The target was organomercurial lyase from Pseudomonadota, an enzyme that cleaves carbon–mercury bonds. The site combined a largely hydrophobic helix, an adjoining strand and helices nearer the N-terminus.

Target sequence, possibly a single domain: MDKTIYSKKIAESLSSGNHPEEFATLFVTLLRQLVLGRPVSLVALDAALGWPAQKVATVLEQAPGTEYDEQGNILGLALTLRETPHVFEVEGRRLYTWCALDTLMFPVLIGKTARVASRCA

Starting minibinder, 66 residues: SSKEEYELLKEFAKELEKATGAKVKAKYFPEDGIIEFEVIPPPKKKRKNEKDYFRLYFYFLYPYFN

Backbone model:
């Protein structure tokens, strides 16, 4: 999947005035839950954010590449439980990212030290 | 090449340190094509709020994907 398309779509949403604060809050909240090493339910995210039902799903329309399991829980959005060449180790857990640049930014976004490794093609 | 990717990521890491106060330690293993970093965020008292970091994330990524 072309990750440039995701970054461009998110930047366009911010430029158009589409609730960038809501997406930012959702994204960082999702990252913090994903680092626990389990798929993240949309219901749990709505609850954690204090949002009405289905609002997370609506906001995630801005992120069409979001990865889901068979139960509809989130496996990944830039940070992912699904294996990639970009390893992201945090608090003793092994996760992955969609691209190498993500591995450098996410420790700052979530405020946790991480060890990151990328295998080049 | 993996060396070219490493140098690009090191430059990005330097910009990240300047913009956020994070510390980044880098290692490169050319025989395996592996690039490693340890990223230590700034102390909590000196961190910007999460929305400011999210905007910074897009600032750093946008030029590299265009």
């Amino acid at each position: 999947m072309d990750k440039t398309i995701y970054s461009k779509k998110i930047a366009e949403s911010l430029s158009s005035g589409n609730h960038p604060e809501e997406f930012a809050t959702l994204f960082v909240t999702l990252l913090r839950q994903l680092v626990l090493g389990r798929p993240v339910s949309l219901v749990a995210l709505d609850a954690a954010l204090g949002w009405p039902a289905q609002k997370v799903a609506t906001v995630l329309e801005q992120a069409p590449g979001t990865e889901y399991d068979e139960q509809g829980n989130i496996l990944g959005l830039a940070l992912t439980l699904r294996e990639t060449p970009h390893v992201f180790e945090v608090e003793g857990r092994r996760l992955y990212t969609w691209c190498a640049l993500d591995t450098l930014m996410f420790p700052v976004l979530i405020g946790k030290t991480a060890r990151v490794a990328s295998r080049c093609a | 090449s993996s060396k070219e990717e490493y140098e690009l990521l090191k430059e990005f890491a330097k910009e990240l340190e300047k913009a956020t106060g994070a510390k980044v330690k880098a290692k490169y293993f050319p025989e395996d094509g592996i690039i490693e970093f340890e990223v230590i965020p700034p102390p909590k008292k000196k961190r910007k709020n999460e929305k400011d970091y999210f905007r910074l994330y897009f600032y750093f990524l946008y030029p590299y994907f265009n």

The binder's second strand paired with target residues Ala114 to Cys120, while its two helices gathered around the target helix running from Ala100 to Leu109. All structures and changes in binding were computed, and none was checked by measurement. Each round edited the best design so far, the incumbent, and was compared with it.

## Round 1: Val39 and Ile40

Val39Gln with Ile40Gln underperformed in silico. In the binder's second strand, Val39 had rested against target Leu104 and Pro107. Glutamine preserved the strand pairing with Ala114 but traded packing on Leu104 for a hydrogen bond to its backbone, perhaps a poor exchange in greasy surroundings. Position 40 only grazed target Thr113 either way.

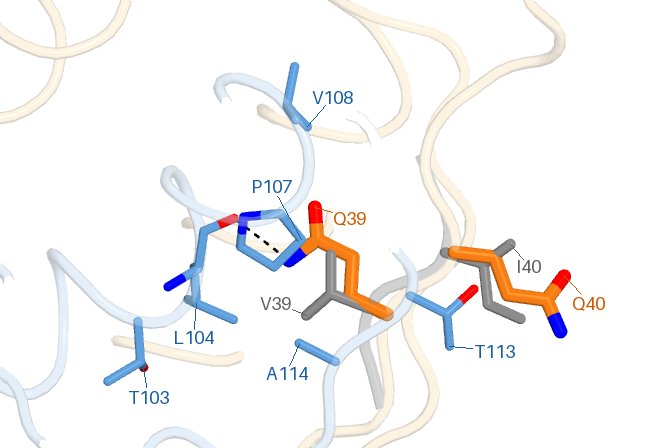
Val39Gln and Ile40Gln near target Leu104, Pro107 and Thr113, with old side chains gray, new ones orange and target residues blue. Dashes in these pictures mark polar contacts in a single prediction; only those that persist from model to model count as bonds in the text.

## Round 2: Leu16 and Ala22

Predicted affinity fell sharply with Leu16Gln and Ala22Leu. From the binder's first helix, Leu16 had covered target Leu104, Met105 and Val108; glutamine retained only Met105. The new loop leucine did pack against Val108, so a polar amide in this hydrophobic patch was the likelier culprit, though neither edit was tried alone.

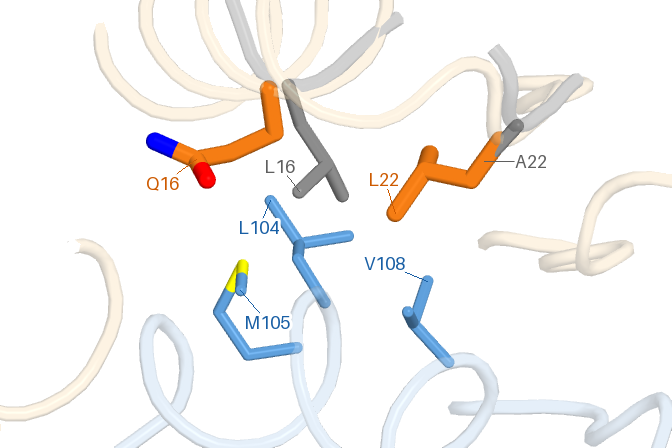
Leu16Gln and Ala22Leu beside target Leu104, Met105 and Val108.

## Round 3: Ile40

Ile40Thr left predicted affinity essentially unchanged. Both side chains merely brushed target Thr113. This strand position evidently tolerated some polarity, which pointed toward Val39Gln as the costlier edit in round 1.

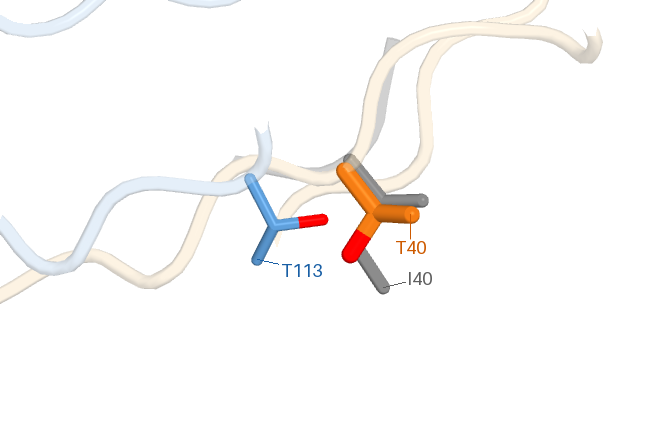
Ile40Thr next to target Thr113.

## Round 4: Ser2 and Gly33

Ser2Trp and Gly33Ile together underperformed in silico. At the binder's N-terminus, tryptophan added target Arg119 to serine's contact with Cys120. Isoleucine kept glycine's backbone hydrogen bond to Cys120 and also packed there, while binder Glu5 lost touch with it. Two bulkier residues may have crowded this end of the strand.

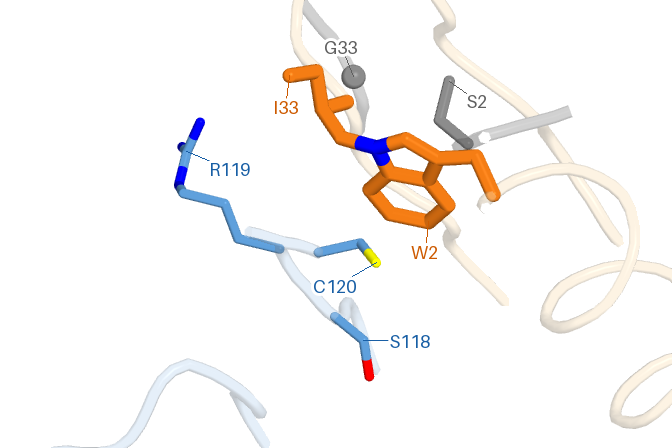
Ser2Trp and Gly33Ile around target Arg119 and Cys120.

## Round 5: Glu50 and Phe65

Glu50Lys with Phe65Met performed about as well as the incumbent in silico. In the binder's second helix, Glu50 had touched target Val28 and formed a salt bridge with Arg32. Lysine brought a like charge near Arg32 but hydrogen-bonded to Thr29. Met65 reached target Ser7 and Lys8, where phenylalanine had no lasting contact. Either the bridge mattered little or the gains offset it.

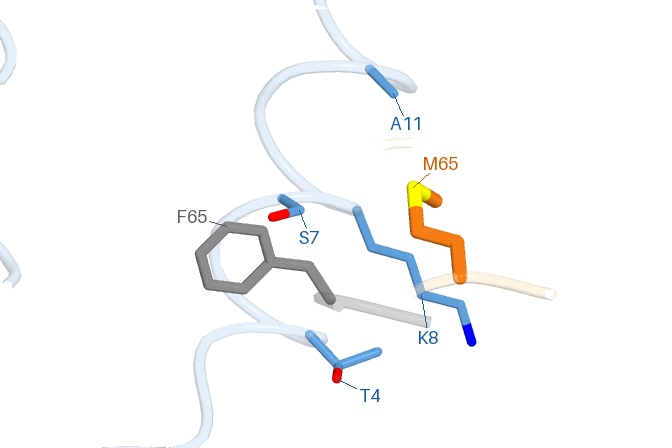
Phe65Met near target Ser7 and Lys8, with the old binder laid onto the new pose.

## Round 6: Arg47 and Phe65

Predicted affinity held steady with Arg47Lys and Phe65Leu. The binder's loop arginine had lain against target Gly111 and hydrogen-bonded to its backbone; lysine did neither. Leu65 only skimmed target Cys99 and Asp102, so the arginine's contact looked dispensable.

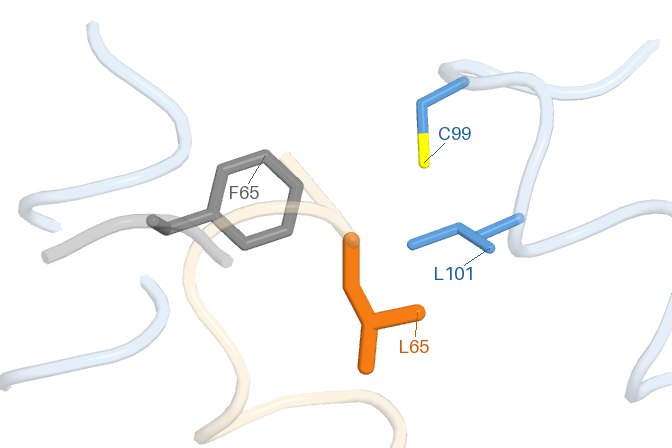
Phe65Leu near target Cys99 and Leu101, with the old binder laid onto the new pose.

## Round 7: Pro41 and Tyr57

With Pro41Phe and Tyr57Arg, the design underperformed badly in silico. Tyr57, in the binder's second helix, had nestled among target Phe27, Met105, Phe106 and Leu109 and hydrogen-bonded to Asp102. Arginine held none of these, and the pose shifted. Pro41 had lain along target Gly111 to Thr113; phenylalanine kept Gly111 and made a backbone hydrogen bond to Thr113. Emptying the hydrophobic pocket was the probable cause, although losing a rigid loop proline could have contributed.

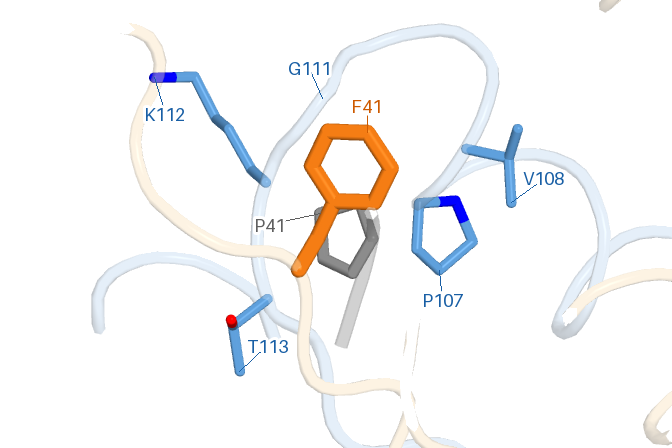
Pro41Phe beside target Gly111, Lys112 and Thr113.

## Round 8: Thr20 and Lys51

Thr20Phe plus Lys51Ile made little difference to predicted affinity. Phe20, in the first helix, added target Met105 to threonine's contact with Val108, but binder Leu16 lost Val108, so coverage was arguably just redistributed. Lys51 had leaned on target Glu21, which isoleucine scarcely reached. Binder Glu38 also lost its salt bridge to target Arg115.

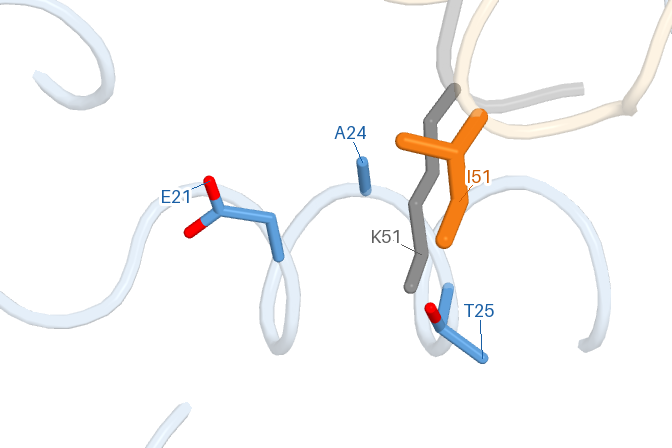
Lys51Ile near target Glu21, Ala24 and Thr25.

## Round 9: Glu36 and Phe37

Glu36Trp and Phe37Val roughly matched the incumbent in silico. Valine kept the backbone pairing with target Val116 but surrendered phenylalanine's packing on Leu104 and Val116. Tryptophan gave up glutamate's contact with Ala117 and only grazed Arg115 and Val116. The contacts did not explain this tolerance, though valine generally suits strands.

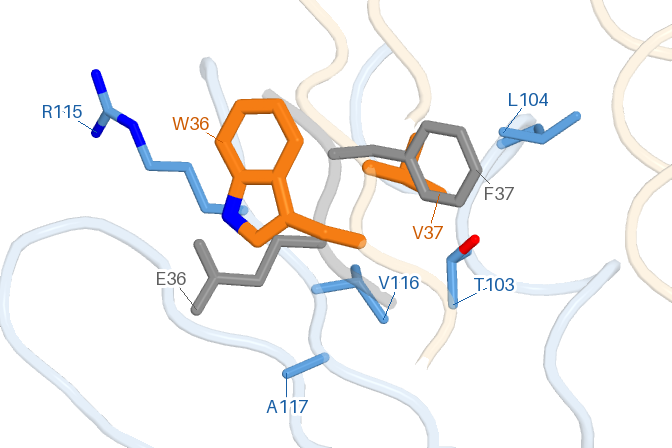
Glu36Trp and Phe37Val near target Leu104 and Arg115 to Ala117.

## Round 10: Arg47 and Tyr57

Predicted affinity barely moved with Arg47Lys and Tyr57Phe. Lysine again let go of target Gly111. Phe57 lacked the hydroxyl that had bonded to target Asp102, yet still packed against Phe27, Met105, Phe106 and Leu109. Set beside round 7, this suggested that the ring mattered more than the hydrogen bond.

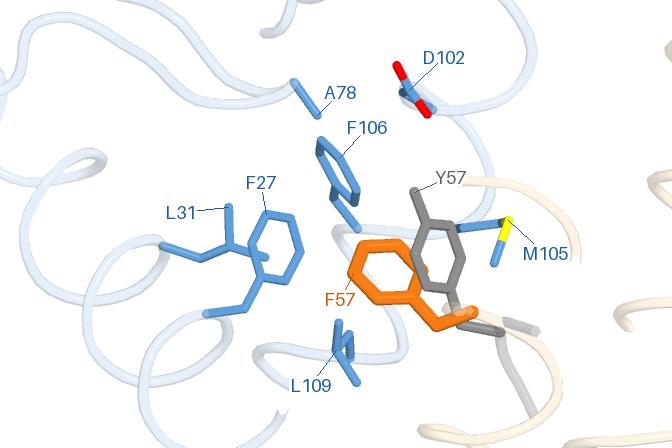
Tyr57Phe among target Phe27, Asp102, Met105, Phe106 and Leu109.

## Round 11: Leu9 and Val39

Leu9Val and Val39Leu lowered predicted affinity. In the first helix, the shorter residue 9 kept target Leu101 but exchanged Ala100 for Leu104. Leu39 retained all of valine's partners, so contacts offered little explanation. Valine generally favors strands and leucine helices, and both edits ran against those preferences.

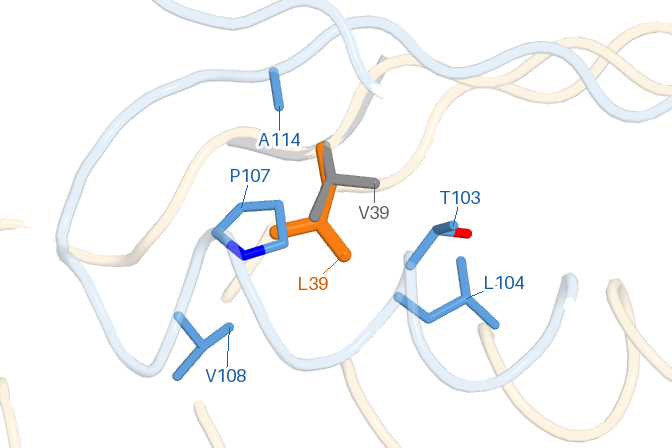
Val39Leu beside target Leu104, Pro107 and Ala114.

## Round 12: Leu8 and Tyr62

Leu8Phe with Tyr62His outperformed the incumbent in silico, and both edits were carried forward. Leu8, in the first helix, had made no consistent contact, whereas phenylalanine reached target Leu101. In the second helix, histidine gave up tyrosine's packing on target Ala11. Extra hydrophobic cover for Leu101 was a plausible benefit, but the credit belonged to the pair.

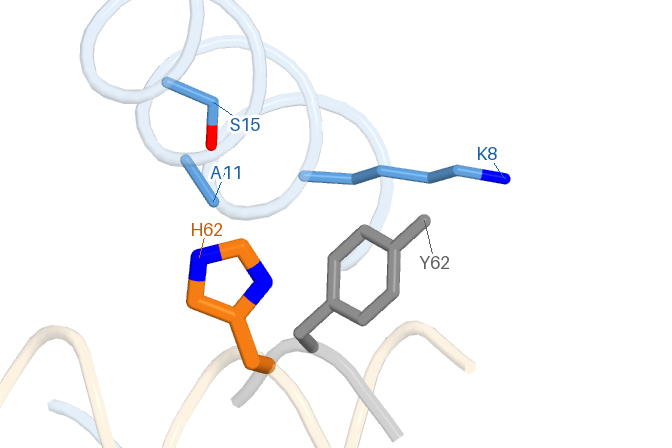
Tyr62His near target Lys8, Ala11 and Ser15.

## Round 13: Phe37 and Arg55

Against this new incumbent, Phe37Leu and Arg55Tyr underperformed in silico. Leu37 kept target Leu104 and the strand pairing but stopped packing on Val116. Tyr55, like arginine, made only glancing contact around target Glu21, and binder Tyr57 lost target Leu109. Since valine at 37 had shed more packing without evident cost, that position's lost contact was an incomplete explanation.

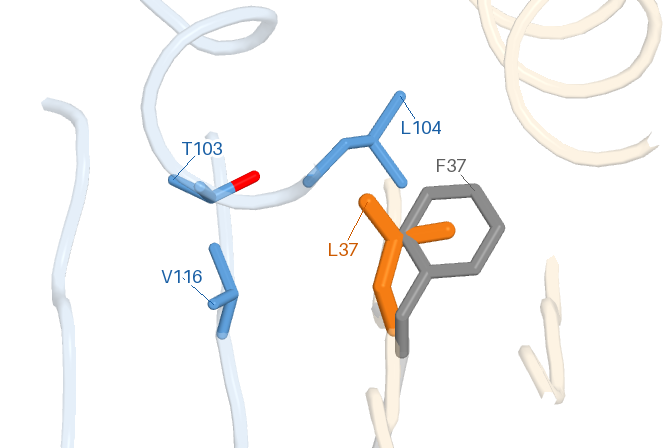
Phe37Leu beside target Leu104 and Val116.

## Round 14: Phe58

Predicted affinity rose with Phe58Ile, which joined the incumbent. Phe58, in the second helix, had touched target Ile10 and Leu14 at the start but had no stable partner after round 12. Isoleucine settled against Ala11 and Leu14. This lone edit suggested that a compact, branched hydrophobe fitted that helical surface better than a ring, at least alongside His62.

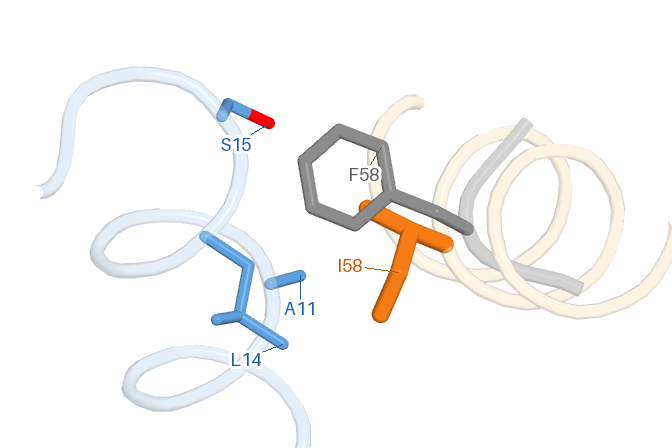
Phe58Ile near target Ala11, Leu14 and Ser15.

## Round 15: Asn49 and Lys51

Asn49Ser and Lys51Glu left the design about level in silico. Loop position 49 stayed clear of the target. Lys51 had by now formed a salt bridge with target Glu21; glutamate stayed in contact despite the like charge. Water may have screened this pairing.

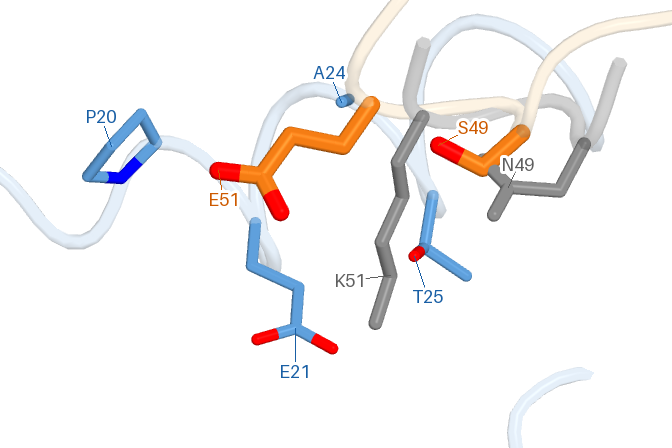
Asn49Ser and Lys51Glu with target Pro20, Glu21, Ala24 and Thr25.

## Round 16: Glu50

Glu50Asp brought no appreciable change in predicted affinity and was not kept. The shorter acid preserved both the contact with target Val28 and the salt bridge to Arg32, which probably explained the tie. Binder Arg47 rearranged, gaining hydrogen bonds to the backbone of target Val108 and Leu109 but approaching the like-charged Arg32.

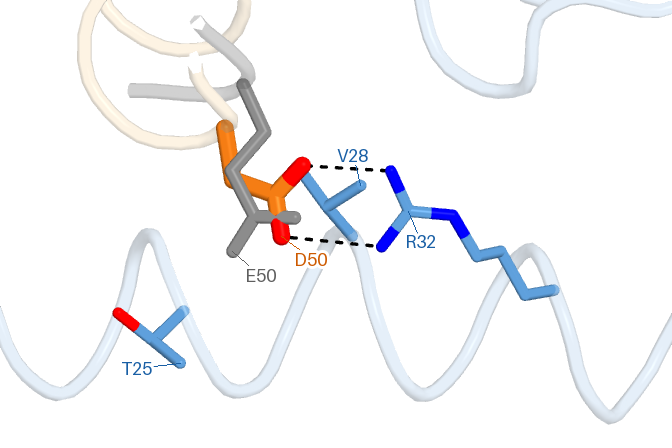
Glu50Asp beside target Val28 and Arg32.

## What the predictions favor

The best design came from round 14 and carried Leu8Phe, Phe58Ile and Tyr62His. It outperformed the starting design in silico, with a confidently modelled interface.

Final sequence: SSKEEYEFLKEFAKELEKATGAKVKAKYFPEDGIIEFEVIPPPKKKRKNEKDYFRLYIYFLHPYFN

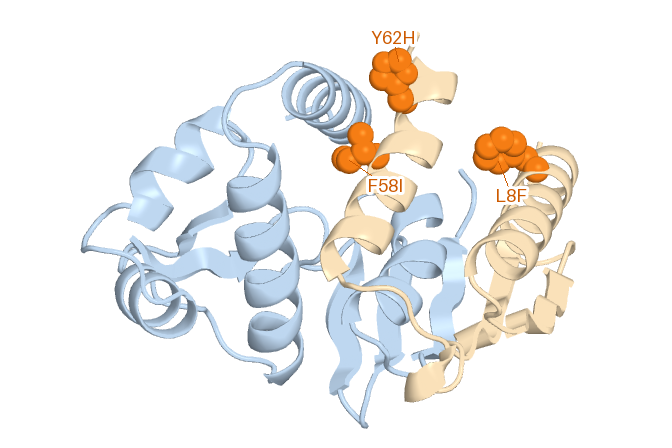
The final complex, with the target pale blue, the binder pale orange and side chains that differ from the start as orange spheres.

For this target, the predictions favored hydrophobic cover of the Ala100 to Leu109 helix, supported by backbone pairing from binder positions 33, 35, 37 and 39. The preferred binder had leucines at 9 and 16, valine at 39, and tyrosine or phenylalanine at 57, filling the pocket by target Phe27 and Phe106. Phenylalanine at 8, paired with histidine at 62, extended the cover over target Leu101, and isoleucine at 58 suited target Ala11 and Leu14.

The predictions disfavored designs with polar or charged residues at 16, 39 or 57, or added bulk at both 2 and 33, although each of these lessons came from paired edits. Binder positions 40, 47, 50, 51 and 65 were more forgiving, and the modelled salt bridges appeared to count for less than well-fitted hydrophobic side chains.